Mutating a minibinder against an IS3 family transposase

Target, an IS3 family transposase from Enterobacteriaceae (possibly one domain of it): MGGAAAARELNLYESQLHNWRSKQQNQLSSSEREQEMSAEIARLKRQLAERDEELAILQKAATYFAKRLK

Starting minibinder: NEEEEEDDIDDILEQIQRLIIILIGLRRILVKLMRRLDENPSGEAIRAVKRLLRRHKVLIKIIIDLIKRLVREENDD

Backbone model:
Amino acid sequence: MGGAAAARELNLYESQLHNWRSKQQNQLSSSEREQEMSAEIARLKRQLAERDEELAILQKAATYFAKRLK
Amino acid sequence: NEEEEEDDIDDILEQIQRLIIILIGLRRILVKLMRRLDENPSGEAIRAVKRLLRRHKVLIKIIIDLIKRLVREENDD
């Protein structure tokens, strides 16, 4: 079952196959929450990596000024 | 006034160094929280990581502003 947000929206339009498989709704809802949490965690990991790159650049800049202005 | 400018520049550099030390410490905490989040995902852990990432970004912006001041001082020769 697709976890991508865009694919899920399209599946919702077409899944007017109605709730005949309705017994699986609770399981699907739990899977959706897990997928949303996993996506958020992945986003946070990317943000941390971006902060690491920013810090490395700033540290190099500070070193440049410390050497040049001494 | 060159002596005064050098003192200001030294103060700015010291401030940057102090902030970098704080950022390194925050990064260590973030790595540990991220590892725990991978092992036991929770909304509470996500919120904790988000708060620390926001604080980290604020300190990054402060350092950027301080570096911009150093660039202006260098260009004002």
């Amino acid at each position: 079952m697709g976890g991508a947000a865009a694919a899920r929206e399209l599946n919702l339009y077409e899944s007017q196959l109605h709730n005949w498989r309705s017994k699986q709704q609770n399981q699907l809802s739990s899977s959706e929450r897990e997928q949303e949490m996993s996506a958020e965690i992945a986003r946070l990991k990317r943000q941390l990596a971006e902060r690491d790159e920013e810090l490395a650049i700033l540290q190099k800049a500070a070193t440049y000024f410390a050497k040049r202005l001494k | 006034n060159e002596e005064e400018e050098e003192d200001d520049i030294d103060d700015i550099l010291e401030q940057i160094q102090r902030l970098i030390i704080i950022l390194i410490g925050l990064r260590r905490i973030l790595v540990k929280l991220m590892r725990r989040l991978d092992e036991n995902p929770s909304g509470e852990a996500i919120r904790a990581v988000k708060r620390l990432l926001r604080r980290h970004k604020v300190l990054i912006k402060i350092i950027i502003d301080l570096i911009k001041r150093l660039v202006r001082e260098e260009n004002d020769d």

Every structure here, and every gain, loss or unchanged result, was computed rather than measured.

1. The first variant of the binder was p.Val31Gly + p.Leu37Met. Val31 had grazed target Leu48, and Leu37 had rested against target Ile41. It was expected to bind about as well as the starting design, which remained the parent. Gly31 made no lasting contact and the methionine still met Ile41, so little appeared to have been lost or added.

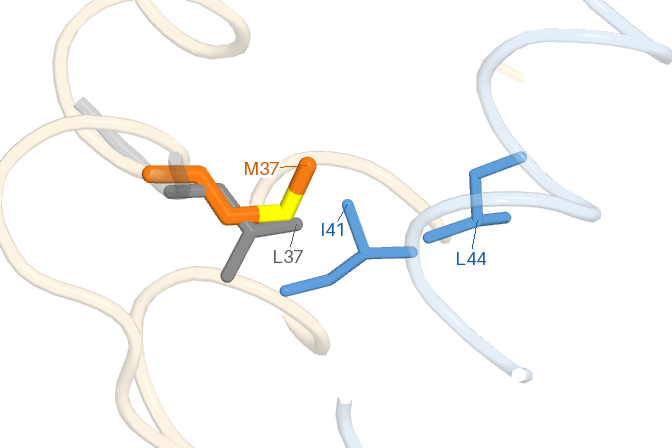
Binder mutation p.Leu37Met, with the old side chain in gray, the new one in orange, and target Ile41 and Leu44 in blue. Throughout, dashed lines are the polar contacts of just the one model drawn; the discussion ignores those that don't recur across predictions.

2. In p.Ile9Leu + p.Leu37Phe, the outgoing residues had touched target Leu69 and Ile41, respectively. Predicted binding was essentially unchanged, and the parent stayed. Both contacts survived, as suited swaps among hydrophobic residues, and Phe37 also reached target Met37 without evident benefit.

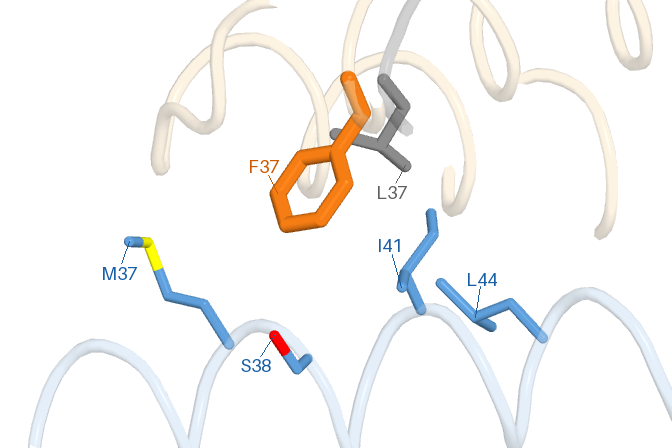
Binder p.Leu37Phe beside target Met37, Ser38, Ile41 and Leu44.

3. Before p.Met34Lys + p.Ile67Met, Met34 had lain across target Leu44, Lys45 and Leu48, and Ile67 against target Leu58. The variant was expected to be a weaker binder and was dropped. Met67 added target Ala61, Ala62 and Phe65, but Lys34 lost Leu44. A positive charge beside target Lys45 may have outweighed the extra packing.

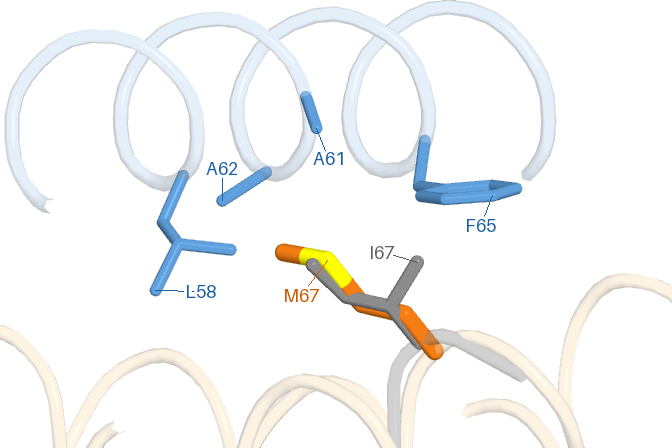
Binder p.Ile67Met among target Leu58, Ala61, Ala62 and Phe65.

4. The pair p.Asp10Arg + p.Leu37Ala replaced an aspartate with no stable target partner and the leucine on target Ile41. Expected to be a stronger binder, this variant became the parent. Ala37 still touched Ile41, Arg10 brushed target Leu69, and binder Glu6 also reached Leu69. These modest shifts did not clearly explain the gain or show which mutation supplied it.

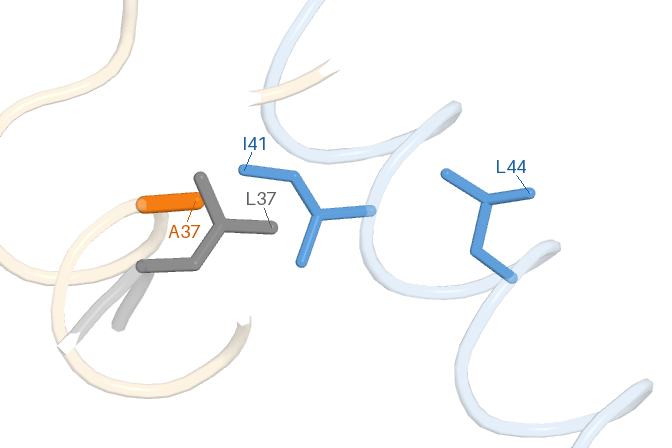
Binder p.Leu37Ala with target Ile41 and Leu44.

5. Next came p.Arg10Phe + p.Leu70Val, where Arg10 had skimmed target Leu69 and Leu70 had leaned on target Phe65. A much weaker binder was expected, so neither mutation was kept. Phe10 settled against Leu69 and Val70 still reached Phe65. The shorter valine may have covered that ring less well, though losing the arginine could also have mattered.

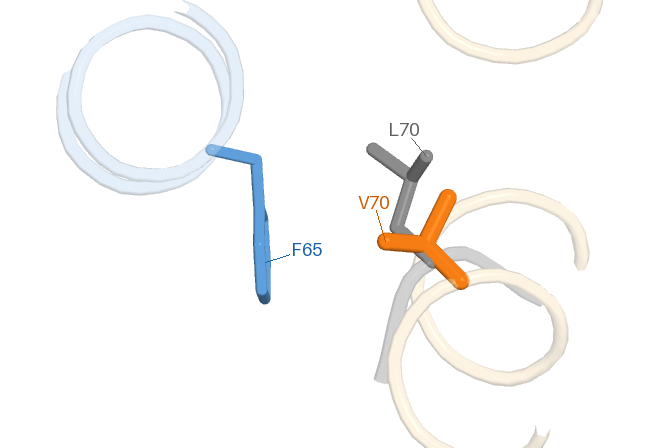
Binder p.Leu70Val next to target Phe65.

6. With p.Ile16Ala + p.Leu23Phe, the contacts at stake were a glancing one from Ile16 to target Ala62 and a fuller one from Leu23 to target Leu55. Expected binding stayed about level, and the parent was retained. Ala16 had no regular partner, while Phe23 kept Leu55 and added target Arg51, suggesting room for a ring there.

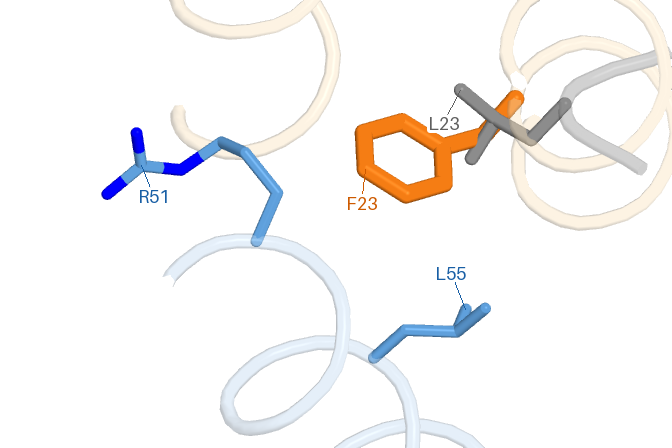
Binder p.Leu23Phe with target Arg51 and Leu55.

7. Variant p.Ala37Leu + p.Lys50Val altered the alanine on target Ile41 and a lysine that had touched target Leu44 and formed a salt bridge with target Glu40. It was set aside as an expected weaker binder. Leu37 held Ile41 and Val50 held Leu44, but valine offered Glu40 no polar partner. That loss, the reversal of the earlier alanine mutation, or both could have been responsible.

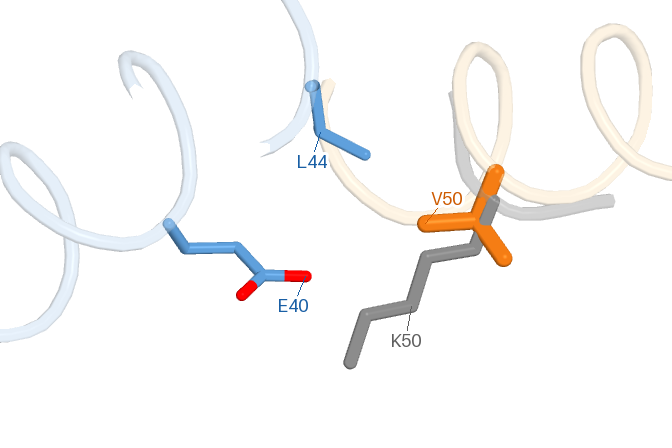
Binder p.Lys50Val facing target Glu40 and Leu44.

8. In p.Ala37Arg + p.Leu53Ala, Ala37 had again been on target Ile41, while Leu53 had spanned target Leu44, Gln47 and Leu48. The expectation was a weaker binder, and the parent stood. Arg37 kept Ile41, but Ala53 only grazed Leu44. Removing bulk from this leucine-rich patch was a plausible cause, although the arginine's effect was not separated out.

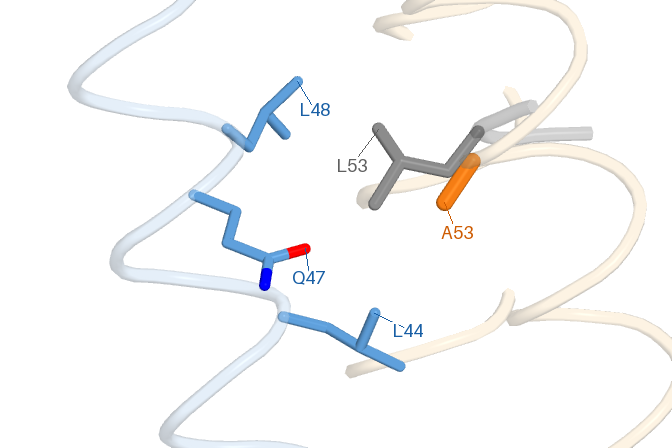
Binder p.Leu53Ala with target Leu44, Gln47 and Leu48.

9. The mutations p.Ile9Met + p.Glu74Asp changed the isoleucine on target Leu69 and a glutamate that had engaged target Tyr64, Phe65 and Arg68. Predicted to be a comparable binder, the variant was not adopted. Met9 added Phe65, and Asp74 kept the salt bridge to Arg68 but lost the hydrogen bond to Tyr64. Preserving the negative charge may have been enough.

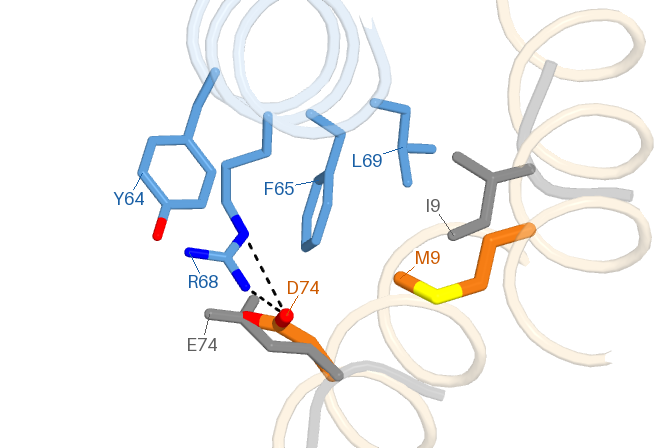
Binder p.Ile9Met + p.Glu74Asp around target Tyr64, Phe65, Arg68 and Leu69.

10. Two salt-bridging residues changed in p.Arg27Tyr + p.Asp38Asn: Arg27 had paired with target Asp52, and Asp38 with target Lys45. The result was expected to be a far weaker binder and was discarded. Tyr27 still lay against target Leu48 and Asp52, while Asn38 only skimmed target Ile41 and Lys45. Losing both charge pairs at once probably hurt, though not necessarily in equal shares.

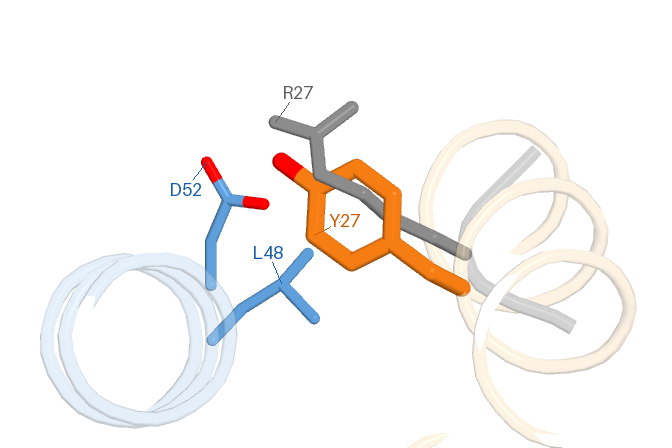
Binder p.Arg27Tyr beside target Leu48 and Asp52.

11. For p.Ser42Tyr + p.Leu70Arg, the starting points were a loop serine just reaching target Met37 and the leucine on target Phe65. A much weaker binder was predicted, leaving the parent in place. Tyr42 pressed against Met37, and Arg70 stayed on Phe65 but brought its positive charge near target Arg68. Repulsion there was a likely contributor.

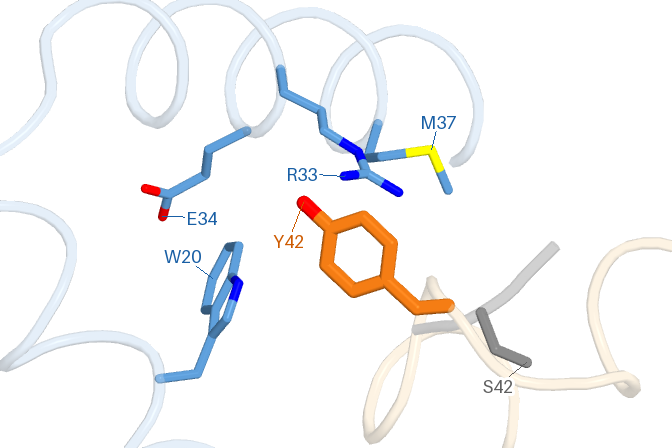
Binder p.Ser42Tyr near target Trp20, Arg33, Glu34 and Met37, with the old binder overlaid on the new pose.

12. The combination p.Met34Ile + p.Asp38Trp replaced the methionine covering target Leu44, Lys45 and Leu48 and the aspartate paired with that lysine. It was expected to be a weaker binder and went no further. Ile34 retained only Lys45, while Trp38 lay on target Ser38, Ile41 and Ala42. The new surface apparently did not repay the lost leucine contacts and salt bridge.

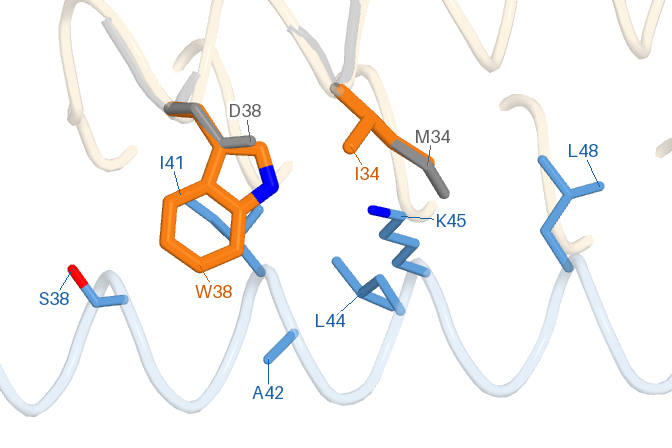
Binder p.Met34Ile + p.Asp38Trp with target Ser38, Ile41, Ala42, Leu44, Lys45 and Leu48.

13. Ahead of p.His56Tyr + p.Ile63Thr, His56 had touched target Arg51 and Ile63 had touched target Leu58. This variant was expected to be a stronger binder and took over as parent. Tyr56 spread across target Leu48, Arg51 and Leu55 and hydrogen-bonded to target Asp52, while Thr63 kept Leu58. A ring with a polar tip seemed suited to that mixed surface, but the threonine could also have contributed.

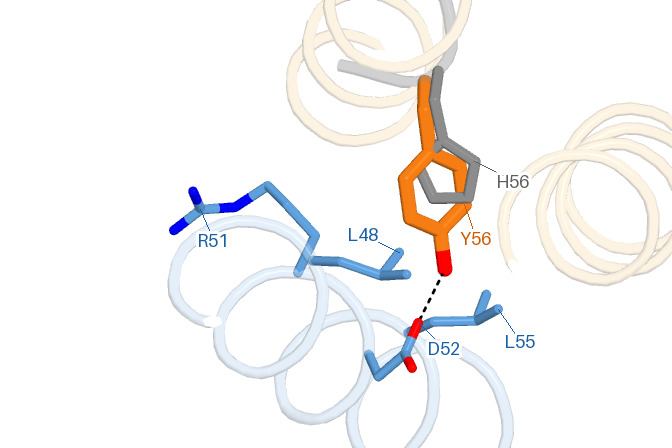
Binder p.His56Tyr among target Leu48, Arg51, Asp52 and Leu55.

14. Variant p.Tyr56Ala + p.Ile67Val shortened that broadly contacting tyrosine and an isoleucine now resting on target Ala61. Little change in binding was expected, and the parent was kept. Val67 held Ala61, but Ala56 lost touch with the target. New packing of binder Ile20 and Ile60 against target Leu58 may have compensated; either way, the tyrosine appeared dispensable.

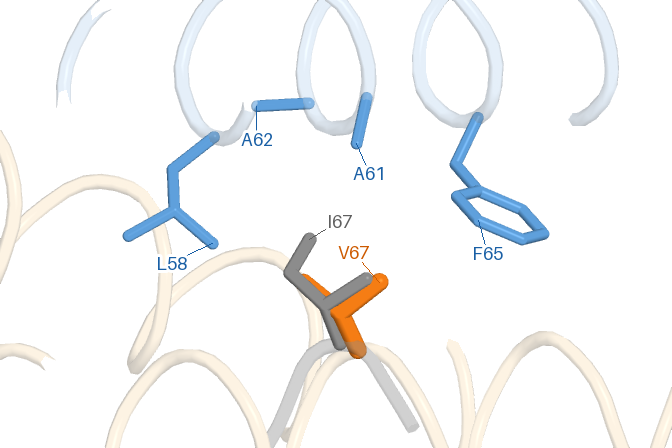
Binder p.Ile67Val near target Leu58, Ala61, Ala62 and Phe65.

15. In p.Lys50Gln + p.Val71Ile, the lysine had paired with target Glu40 and touched target Leu44, and the valine had met target Phe65. An equivalent binder was expected, so the parent carried on. Ile71 stayed on Phe65, and Gln50 kept Leu44 while hydrogen-bonding to Glu40. Set beside the valine of variant 7, this suggested that a polar partner for Glu40 sufficed without a charge.

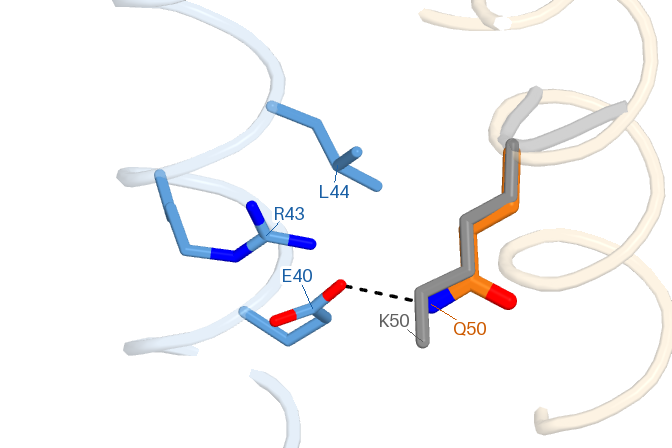
Binder p.Lys50Gln with target Glu40, Arg43 and Leu44.

16. The pair p.Leu23Phe + p.Leu70Val exchanged leucines that had sat on target Leu55 and Phe65, respectively. The variant was expected to be a far weaker binder and was rejected. Both contacts persisted, but binder Tyr56 lost target Leu48 and its hydrogen bond to target Asp52. Phe23 had been tolerated in an earlier parent, whereas Val70 had already accompanied a large drop, making the valine the likelier cause.

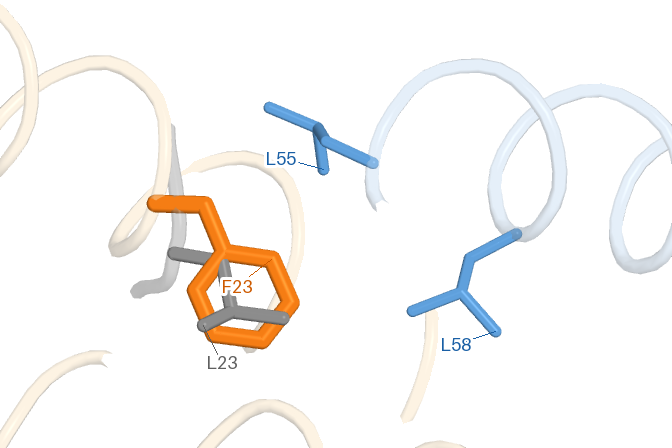
Binder p.Leu23Phe beside target Leu55 and Leu58.

17. Before p.Ile9Met + p.Ile60Val, Ile9 had touched target Leu69, and Ile60 had lain along target Arg51 and Glu54. The prediction was a weaker binder, and neither mutation was retained. Met9 held Leu69, but Val60 kept only Glu54, and binder Tyr56 lost target Leu48, Asp52 and Leu55. Since Met9 had been tolerated before, the smaller valine may have unsettled this patch.

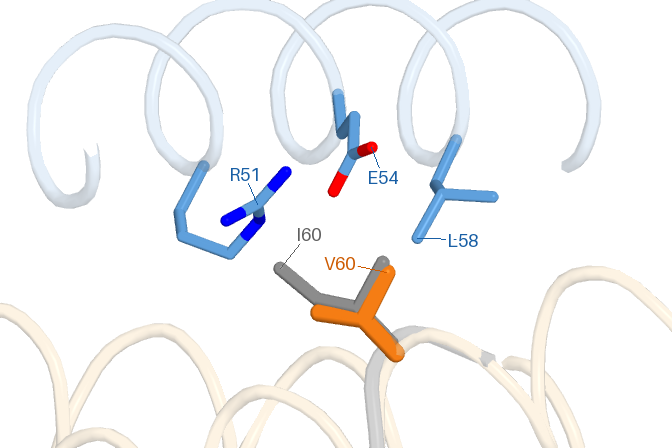
Binder p.Ile60Val with target Arg51, Glu54 and Leu58.

18. With p.Met34Ile + p.Asp38Gln, the methionine on target Leu44, Lys45 and Leu48 and the aspartate paired with Lys45 changed again. Expected binding roughly matched that of the parent, which stayed. Ile34 held Lys45 and Leu48, and Gln38 moved onto target Ile41. The salt bridge thus seemed optional, and keeping Leu48 may have distinguished this result from variant 12, though the parents differed too.

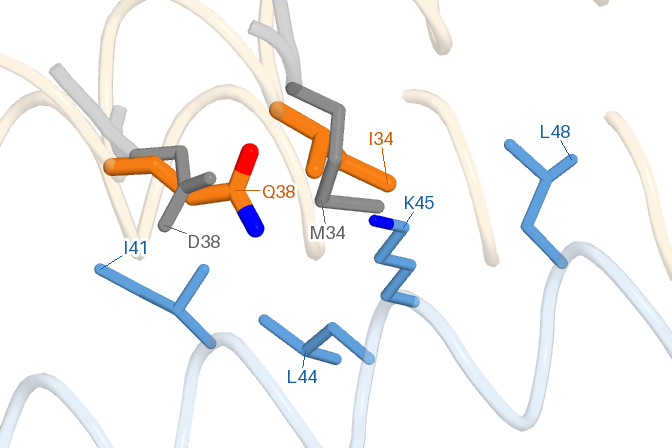
Binder p.Met34Ile + p.Asp38Gln around target Ile41, Leu44, Lys45 and Leu48.

19. In p.Ile46Phe + p.Tyr56Arg, Ile46 had touched target Met37 and Ile41, and Tyr56 had engaged target Leu48, Arg51, Asp52 and Leu55. A much weaker binder was expected, and the parent remained. Phe46 added target Glu40, while Arg56 made only a salt bridge to Asp52. Because alanine had been tolerated at 56, lost packing alone was a poor explanation; charge near target Arg51 or bulk at binder position 46 seemed likelier.

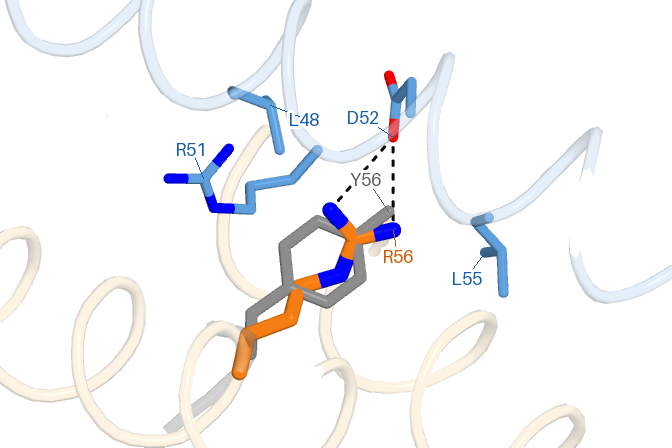
Binder p.Tyr56Arg facing target Leu48, Arg51, Asp52 and Leu55.

The best design overall was variant 13, carrying p.Asp10Arg + p.Leu37Ala + p.His56Tyr + p.Ile63Thr. It was expected to be a far stronger binder than the starting design. Its interface was confidently predicted and included a hydrogen bond from binder Arg10 to the backbone of target Leu69.

Final sequence: NEEEEEDDIRDILEQIQRLIIILIGLRRILVKLMRRADENPSGEAIRAVKRLLRRYKVLIKITIDLIKRLVREENDD

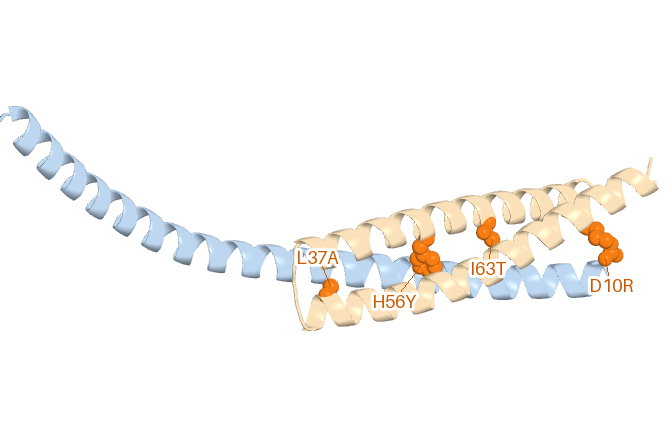
The final complex, with the target in pale blue, the binder in pale orange and the side chains that differ from the start as orange spheres.

The predictions favored a long hydrophobic face laid along the helical target. Binder Met34 and Leu53 covered the patch around target Leu48, binder Ile60 lay along target Arg51 and Glu54, and binder Leu13, Leu70 and Val71 gathered around target Phe65. Leucine at 70 was the most consistent preference, since every variant replacing it fell sharply, although each carried a second mutation.

Around that face, the favored designs matched target charges with polar partners: binder Arg27 for target Asp52, lysine or glutamine at 50 for target Glu40, and an acid at 74 for target Arg68. Binder Arg10 with Ala37, and Tyr56 with Thr63, were favored as pairs. With the same caution about paired mutations, the predictions argued against shortening binder positions 53, 60 and 70, and against positive charges at 34, 56 and 70, close to the target's own Lys45, Arg51 and Arg68.